# Mutational analysis of a minibinder against ribosomal protein uS8

Target, small ribosomal subunit protein uS8 from Methanosphaerula palustris: MSRQNTIADAMSALKNAGDCGKPECILEPSSKLLGAMLRIMQDAGYIGSFDMIDDGRGGQFRVHLSGRINKCGAITPRYSVGLDELEYWETRYLPGKNFGLLILSTSRGVLTHNQARQNGIGGELLGFVY

Starting minibinder, 71 residues: PPSLSELLDEFFANRRNRRRVFRAARERGISLRDFGRLIAALEAGQADSPADVRLERAIEAILREEFARAQ

The target site comprised a loop, Y79 to G82, and the helix following it. This helix presented acidic residues (D84, E85, E87), an aromatic pair (Y88, W89), and then T91 and R92. The starting binder surrounded target Y88 with hydrophobic side chains from three helices, met D84 and E85 with arginines from helix 2, and paired its own E43 with target R92. Throughout, residues numbered 79 or higher belong to the target and all others to the binder.

All structures and changes in binding came from computation, not experiment. Each mutant was built on, and compared with, the best design so far, termed the incumbent.

## 1. R33F

With R33F, computed binding went down sharply. R33, in binder helix 3, had rested against target E87, and the mutant could not be placed reliably on the target. A phenyl ring probably suited this acidic neighbor less well than a flexible, positively charged side chain.

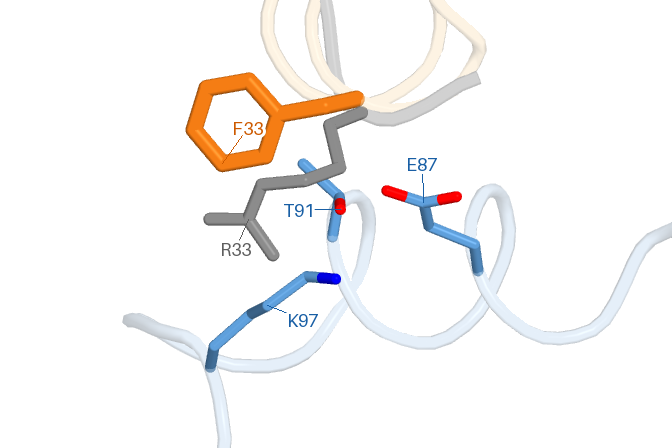
R33F near target E87, T91 and K97, with the old side chain in gray, the new one in orange and target residues in blue. The close-ups each come from a single predicted structure, whose polar contacts are dashed; the discussion ignores those that don't recur across predictions.

## 2. F35L

F35L was expected to reduce affinity greatly. F35 in helix 3 had packed against target Y88, and with leucine the binding mode became uncertain. Although also hydrophobic, leucine is smaller and lacks a flat aromatic face, so it may have supported the tyrosine less well.

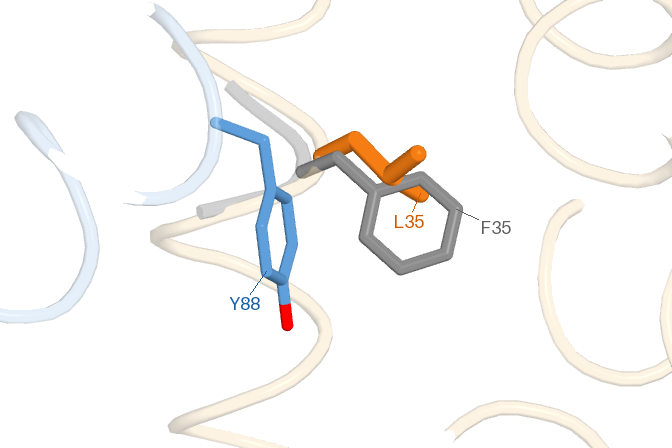
F35L beside target Y88.

## 3. F67L

The modelled interface improved with F67L, which became the incumbent. Neither residue at this helix 4 position made steady contact with the target. Elsewhere, binder D9 gained a salt bridge to target R92, while F11 lost contact with Y88 and F12 with Y79. The effect was presumably indirect, perhaps a shift in how the binder's helices packed.

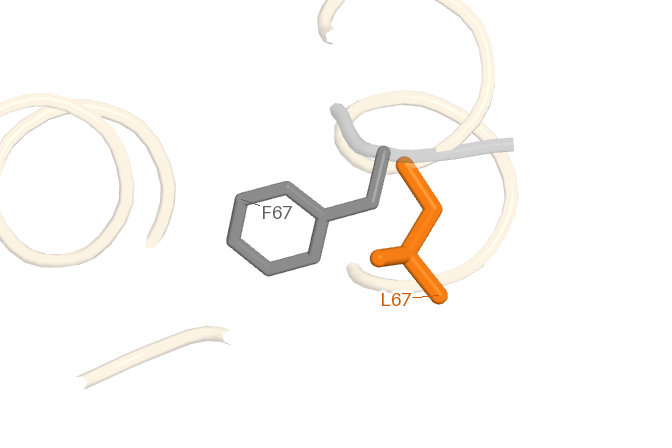
F67L, with the old binder laid onto the new pose and no target residue close enough to draw.

## 4. I39Y

I39Y made the binder less likely to bind, by the model. I39 in helix 3 had lain against target Y88 and R92, whereas tyrosine only grazed them. The D9–R92 salt bridge and R33–T91 contact were lost, although F12 reached Y79 and R15 reached V81. The ring may have been too bulky to settle where isoleucine had been.

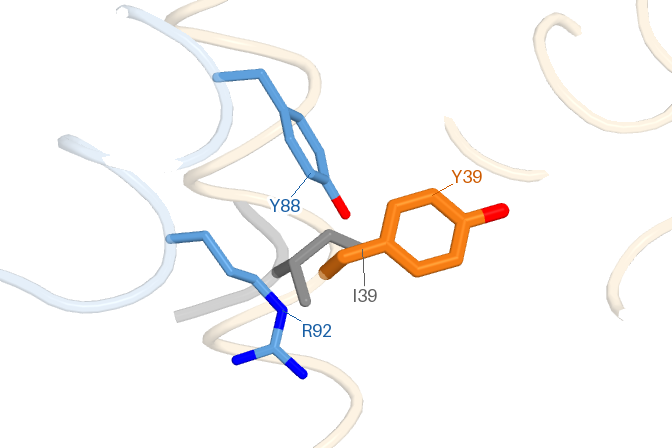
I39Y with target Y88 and R92.

## 5. P1G/F22L

The modelled interface deteriorated severely with P1G/F22L, and no dependable complex emerged. P1 had no lasting target contact, but F22 in helix 2 had packed against target E85 and Y88. Loss of that ring was the likelier cause, though the mutations were not separated.

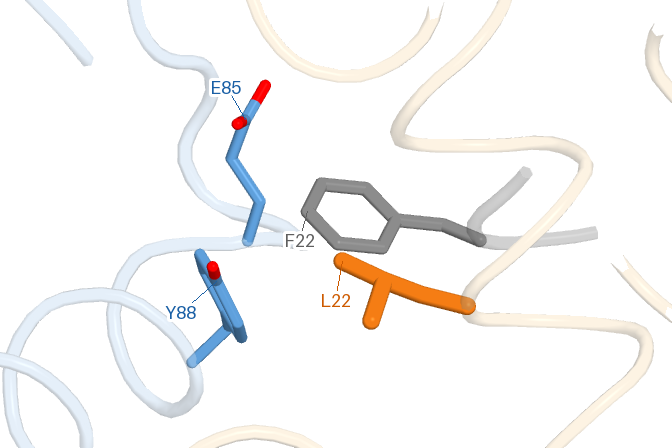
F22L with target E85 and Y88.

## 6. I39S

I39S left computed binding about the same and was not retained. Serine gave up the contact with target R92 but still touched Y88 and added a hydrogen bond to it. The D9–R92 salt bridge was lost. The new polar interaction may have offset these losses, suggesting that position 39 accommodated a small side chain more readily than a large one.

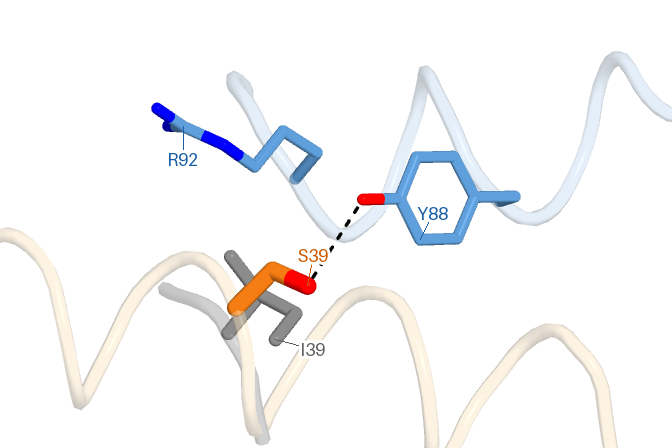
I39S with target Y88 and R92.

## 7. L32I/R33F

By the model, L32I/R33F was far less likely to bind. L32 had packed against target E85 and Y88. In this incumbent, R33 had formed a salt bridge with E87, touched T91 and the like-charged K97, and hydrogen-bonded to T91 through its backbone. The mutant had no well-defined placement, as with R33F alone, so the effect of L32I remained unknown.

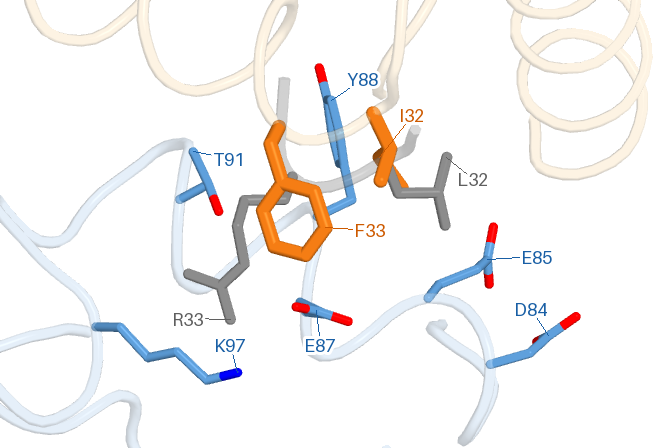
L32I/R33F amid target D84, E85, E87, Y88, T91 and K97.

## 8. L7Q/E43D

L7Q/E43D was expected to enhance affinity, and both mutations joined F67L in the incumbent. Position 7 in helix 1 had no persistent target contact before or after, while D43 in helix 3 preserved the salt bridge to target R92. The shorter acid might have held that pairing with less flexibility, but the unchanged contacts did not explain the gain, and neither mutation could be credited alone.

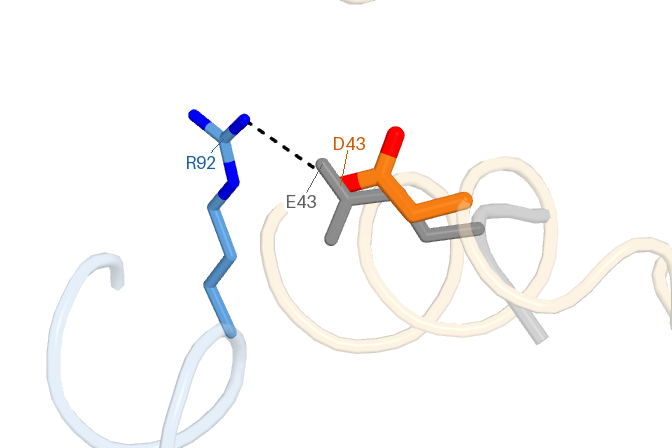
E43D beside target R92.

## 9. A40N

Computed binding went down with A40N. Like alanine, asparagine at this helix 3 position touched target R92, and it added hydrogen bonds to R92 and the T91 backbone. Binder R18 also gained contact with W89. However, R33 lost its packing and backbone hydrogen bond with T91, and the R15–E85 salt bridge disappeared. The new bonds apparently did not repay the interactions they displaced.

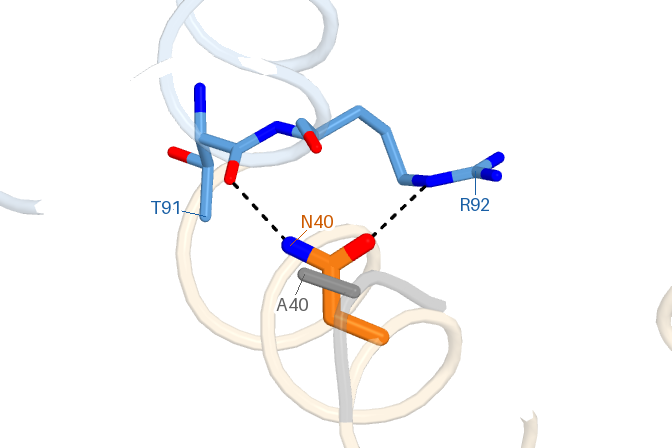
A40N with target T91 and R92.

## 10. F35L

When F35L was made again, now on L7Q/E43D/F67L, the modelled interface deteriorated. Leucine still reached target Y88, but F12 lost contact with W89, and R33 lost both interactions with T91. The penalty was milder than before, yet both backgrounds favored phenylalanine, possibly because its ring helped seat the surrounding interface.

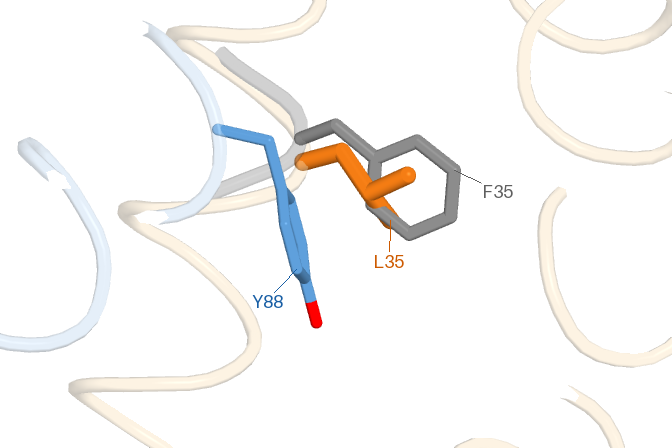
F35L in the later background, beside target Y88.

## 11. R18F

A large reduction in affinity was predicted for R18F. R18 in helix 2 had touched target Y79, hydrogen-bonded to the S80 backbone and formed a salt bridge with E85. Phenylalanine merely lay against V81 and E85. Nonpolar contact seemed a poor substitute where the target offered backbone and carboxylate groups needing polar partners.

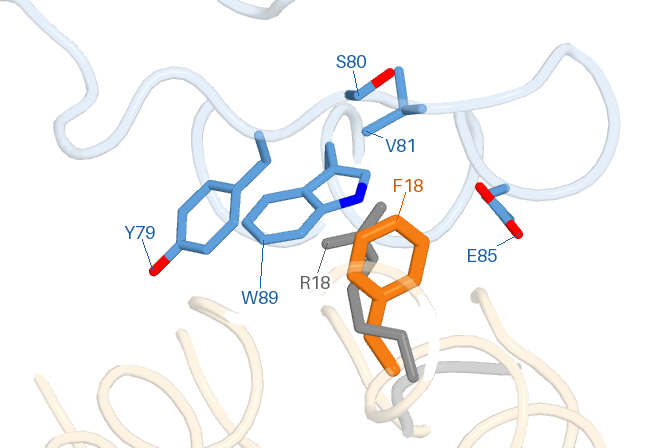
R18F among target Y79, S80, V81, E85 and W89.

## 12. R18Q

Computed binding went up with R18Q, which was carried forward. Glutamine kept the hydrogen bond to the target S80 backbone, packed against E85 and W89, and formed a hydrogen bond with W89. Binder F12 also gained contact with Y79, and R15 with S80. The salt bridge from position 18 was thus dispensable. An amide, able both to donate and to accept hydrogen bonds, appeared to fit this junction of loop and helix better.

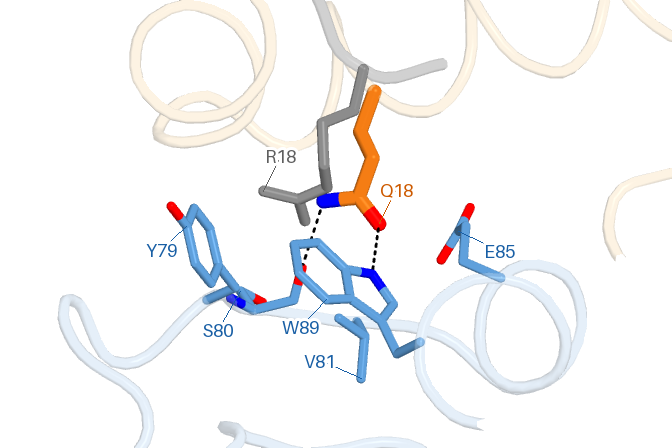
R18Q among target Y79, S80, V81, E85 and W89.

## 13. N17H/E27R

N17H/E27R made binding much less likely in the model, which found no convincing arrangement of the complex. Neither helix 2 residue had steadily touched the target, so the contacts offered no explanation. The charge reversal at position 27 could have disturbed the already arginine-rich helix, but this pair alone could not establish that.

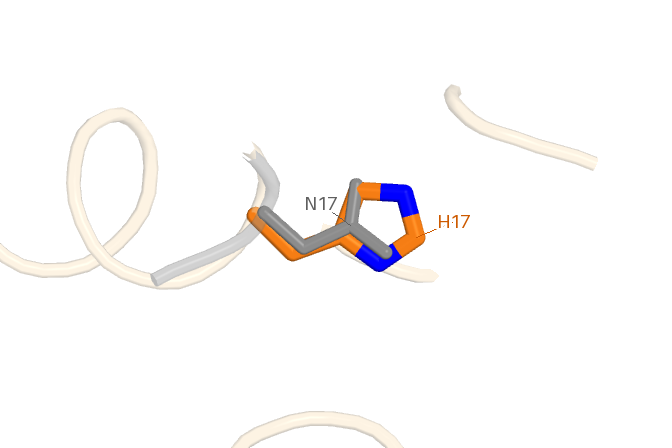
N17H, with the mutant laid onto the earlier design's pose and no target residue close enough to draw.

## 14. D43S

With D43S, the modelled interface deteriorated greatly. Aspartate had formed a salt bridge with target R92, whereas serine made no consistent target contact. Since glutamate and aspartate had both supported this pairing, negative charge seemed to be the important property at position 43.

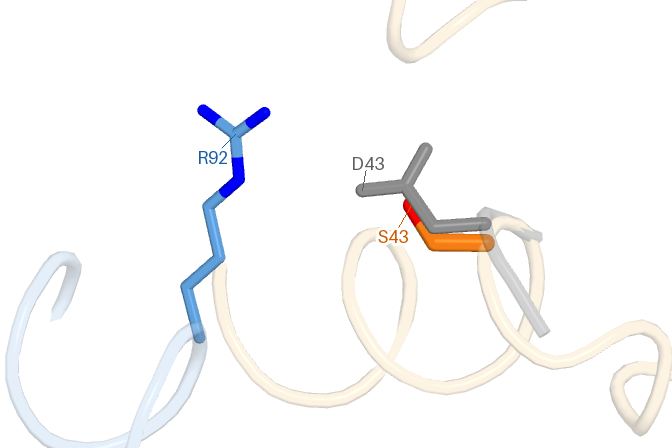
D43S beside target R92.

## 15. A61E

Predicted affinity was essentially unchanged by A61E, and the incumbent stayed. Neither alanine nor glutamate at this helix 4 position engaged the target, consistent with tolerance of an added charge away from the interface.

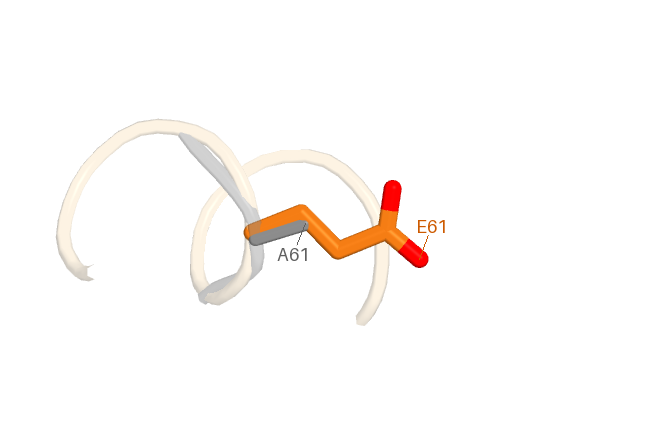
A61E, with no target residue near enough to show.

## 16. Q18E

Q18E sent computed binding steeply down and left the binder's position uncertain. Q18 had hydrogen-bonded to the target S80 backbone and W89 while lying against E85. Glutamate has nearly the same shape, but its carboxylate cannot donate a hydrogen bond and would probably repel E85. Both residues that fared better here, arginine and glutamine, were donors.

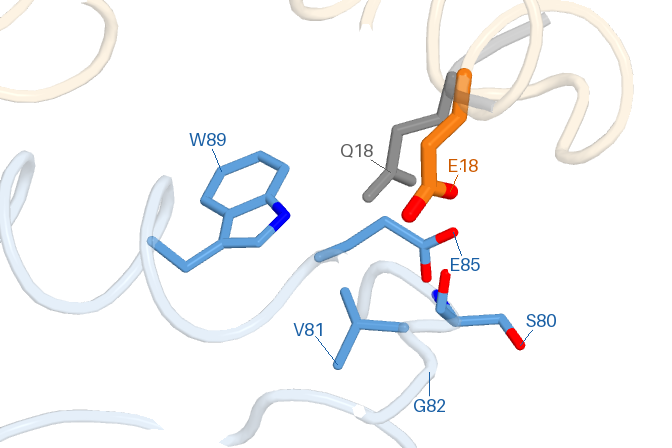
Q18E, laid onto the earlier design's pose, with target S80, V81, G82, E85 and W89.

## 17. N17H/A61E

By the model, N17H/A61E was about as likely to bind as the incumbent, and it was not kept. Neither position contacted the target steadily before or after, and only the Q18–E85 packing was lost. Because A61E alone had also been neutral, histidine appeared tolerable. This pointed to E27R as the likelier liability in mutant 13, although it was never tested singly.

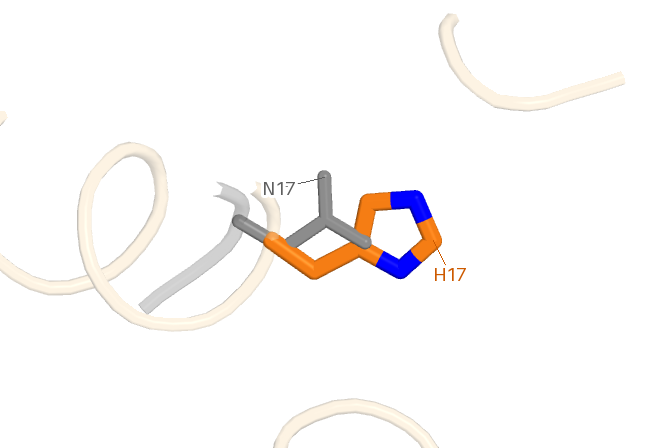
N17H, with no target residue near enough to show.

## 18. R15Y/R33L

R15Y/R33L was expected to reduce affinity drastically, and no reliable binding geometry was obtained. R15 had touched target S80 and formed a salt bridge with E85, while R33 had packed against E87 and T91. Removing both positive charges probably spoiled the match to this acidic surface, but their separate contributions were unresolved.

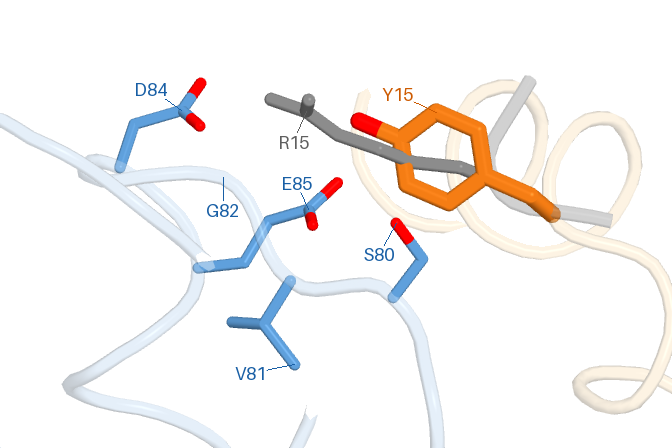
R15Y among target S80, V81, G82, D84 and E85.

## Final design and target preferences

The best design was mutant 12, carrying L7Q/R18Q/E43D/F67L. Its computed binding was far better than that of the starting design, and its interface was predicted with confidence.

Final sequence: PPSLSEQLDEFFANRRNQRRVFRAARERGISLRDFGRLIAALDAGQADSPADVRLERAIEAILREELARAQ

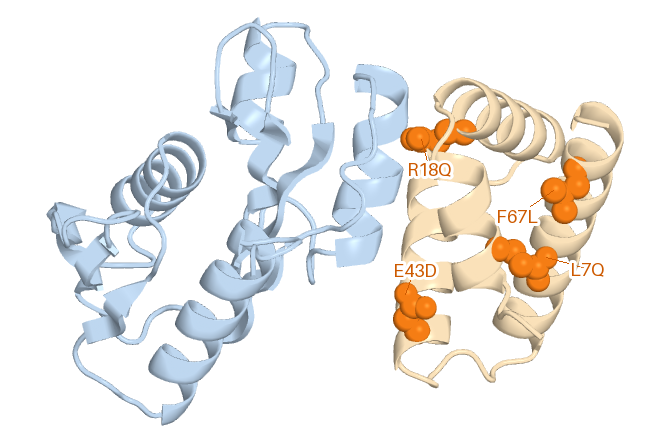
The final complex, with the target in pale blue, the binder in pale orange and the side chains of L7Q/R18Q/E43D/F67L as orange spheres.

The predictions favored a hydrophobic center around target Y88, supplied by binder F12, F22, L32, F35 and I39, with F12 also reaching Y79 and W89. Phenylalanine was preferred to leucine at position 35, and possibly at 22. Position 39 accepted isoleucine or a small hydrogen-bonding serine, but fared worse with tyrosine.

Around this center, the predictions favored complementary charges. Binder R15 and R19 paired with target E85, and R33 lay against E87 and T91. Target R92 was held by the acids D9 and D43 and by a hydrogen bond from S5, with a small alanine alongside at position 40. At position 18, glutamine was the best residue tried, linking the target S80 backbone to W89.

Changes to avoid, by the model, were removing the acid at 43, placing phenylalanine at 33, putting phenylalanine or glutamate at 18, and enlarging A40 to asparagine, whose added hydrogen bonds came with losses elsewhere. Positions outside the interface also deserved attention, since F67L improved computed binding with no steady target contact of its own.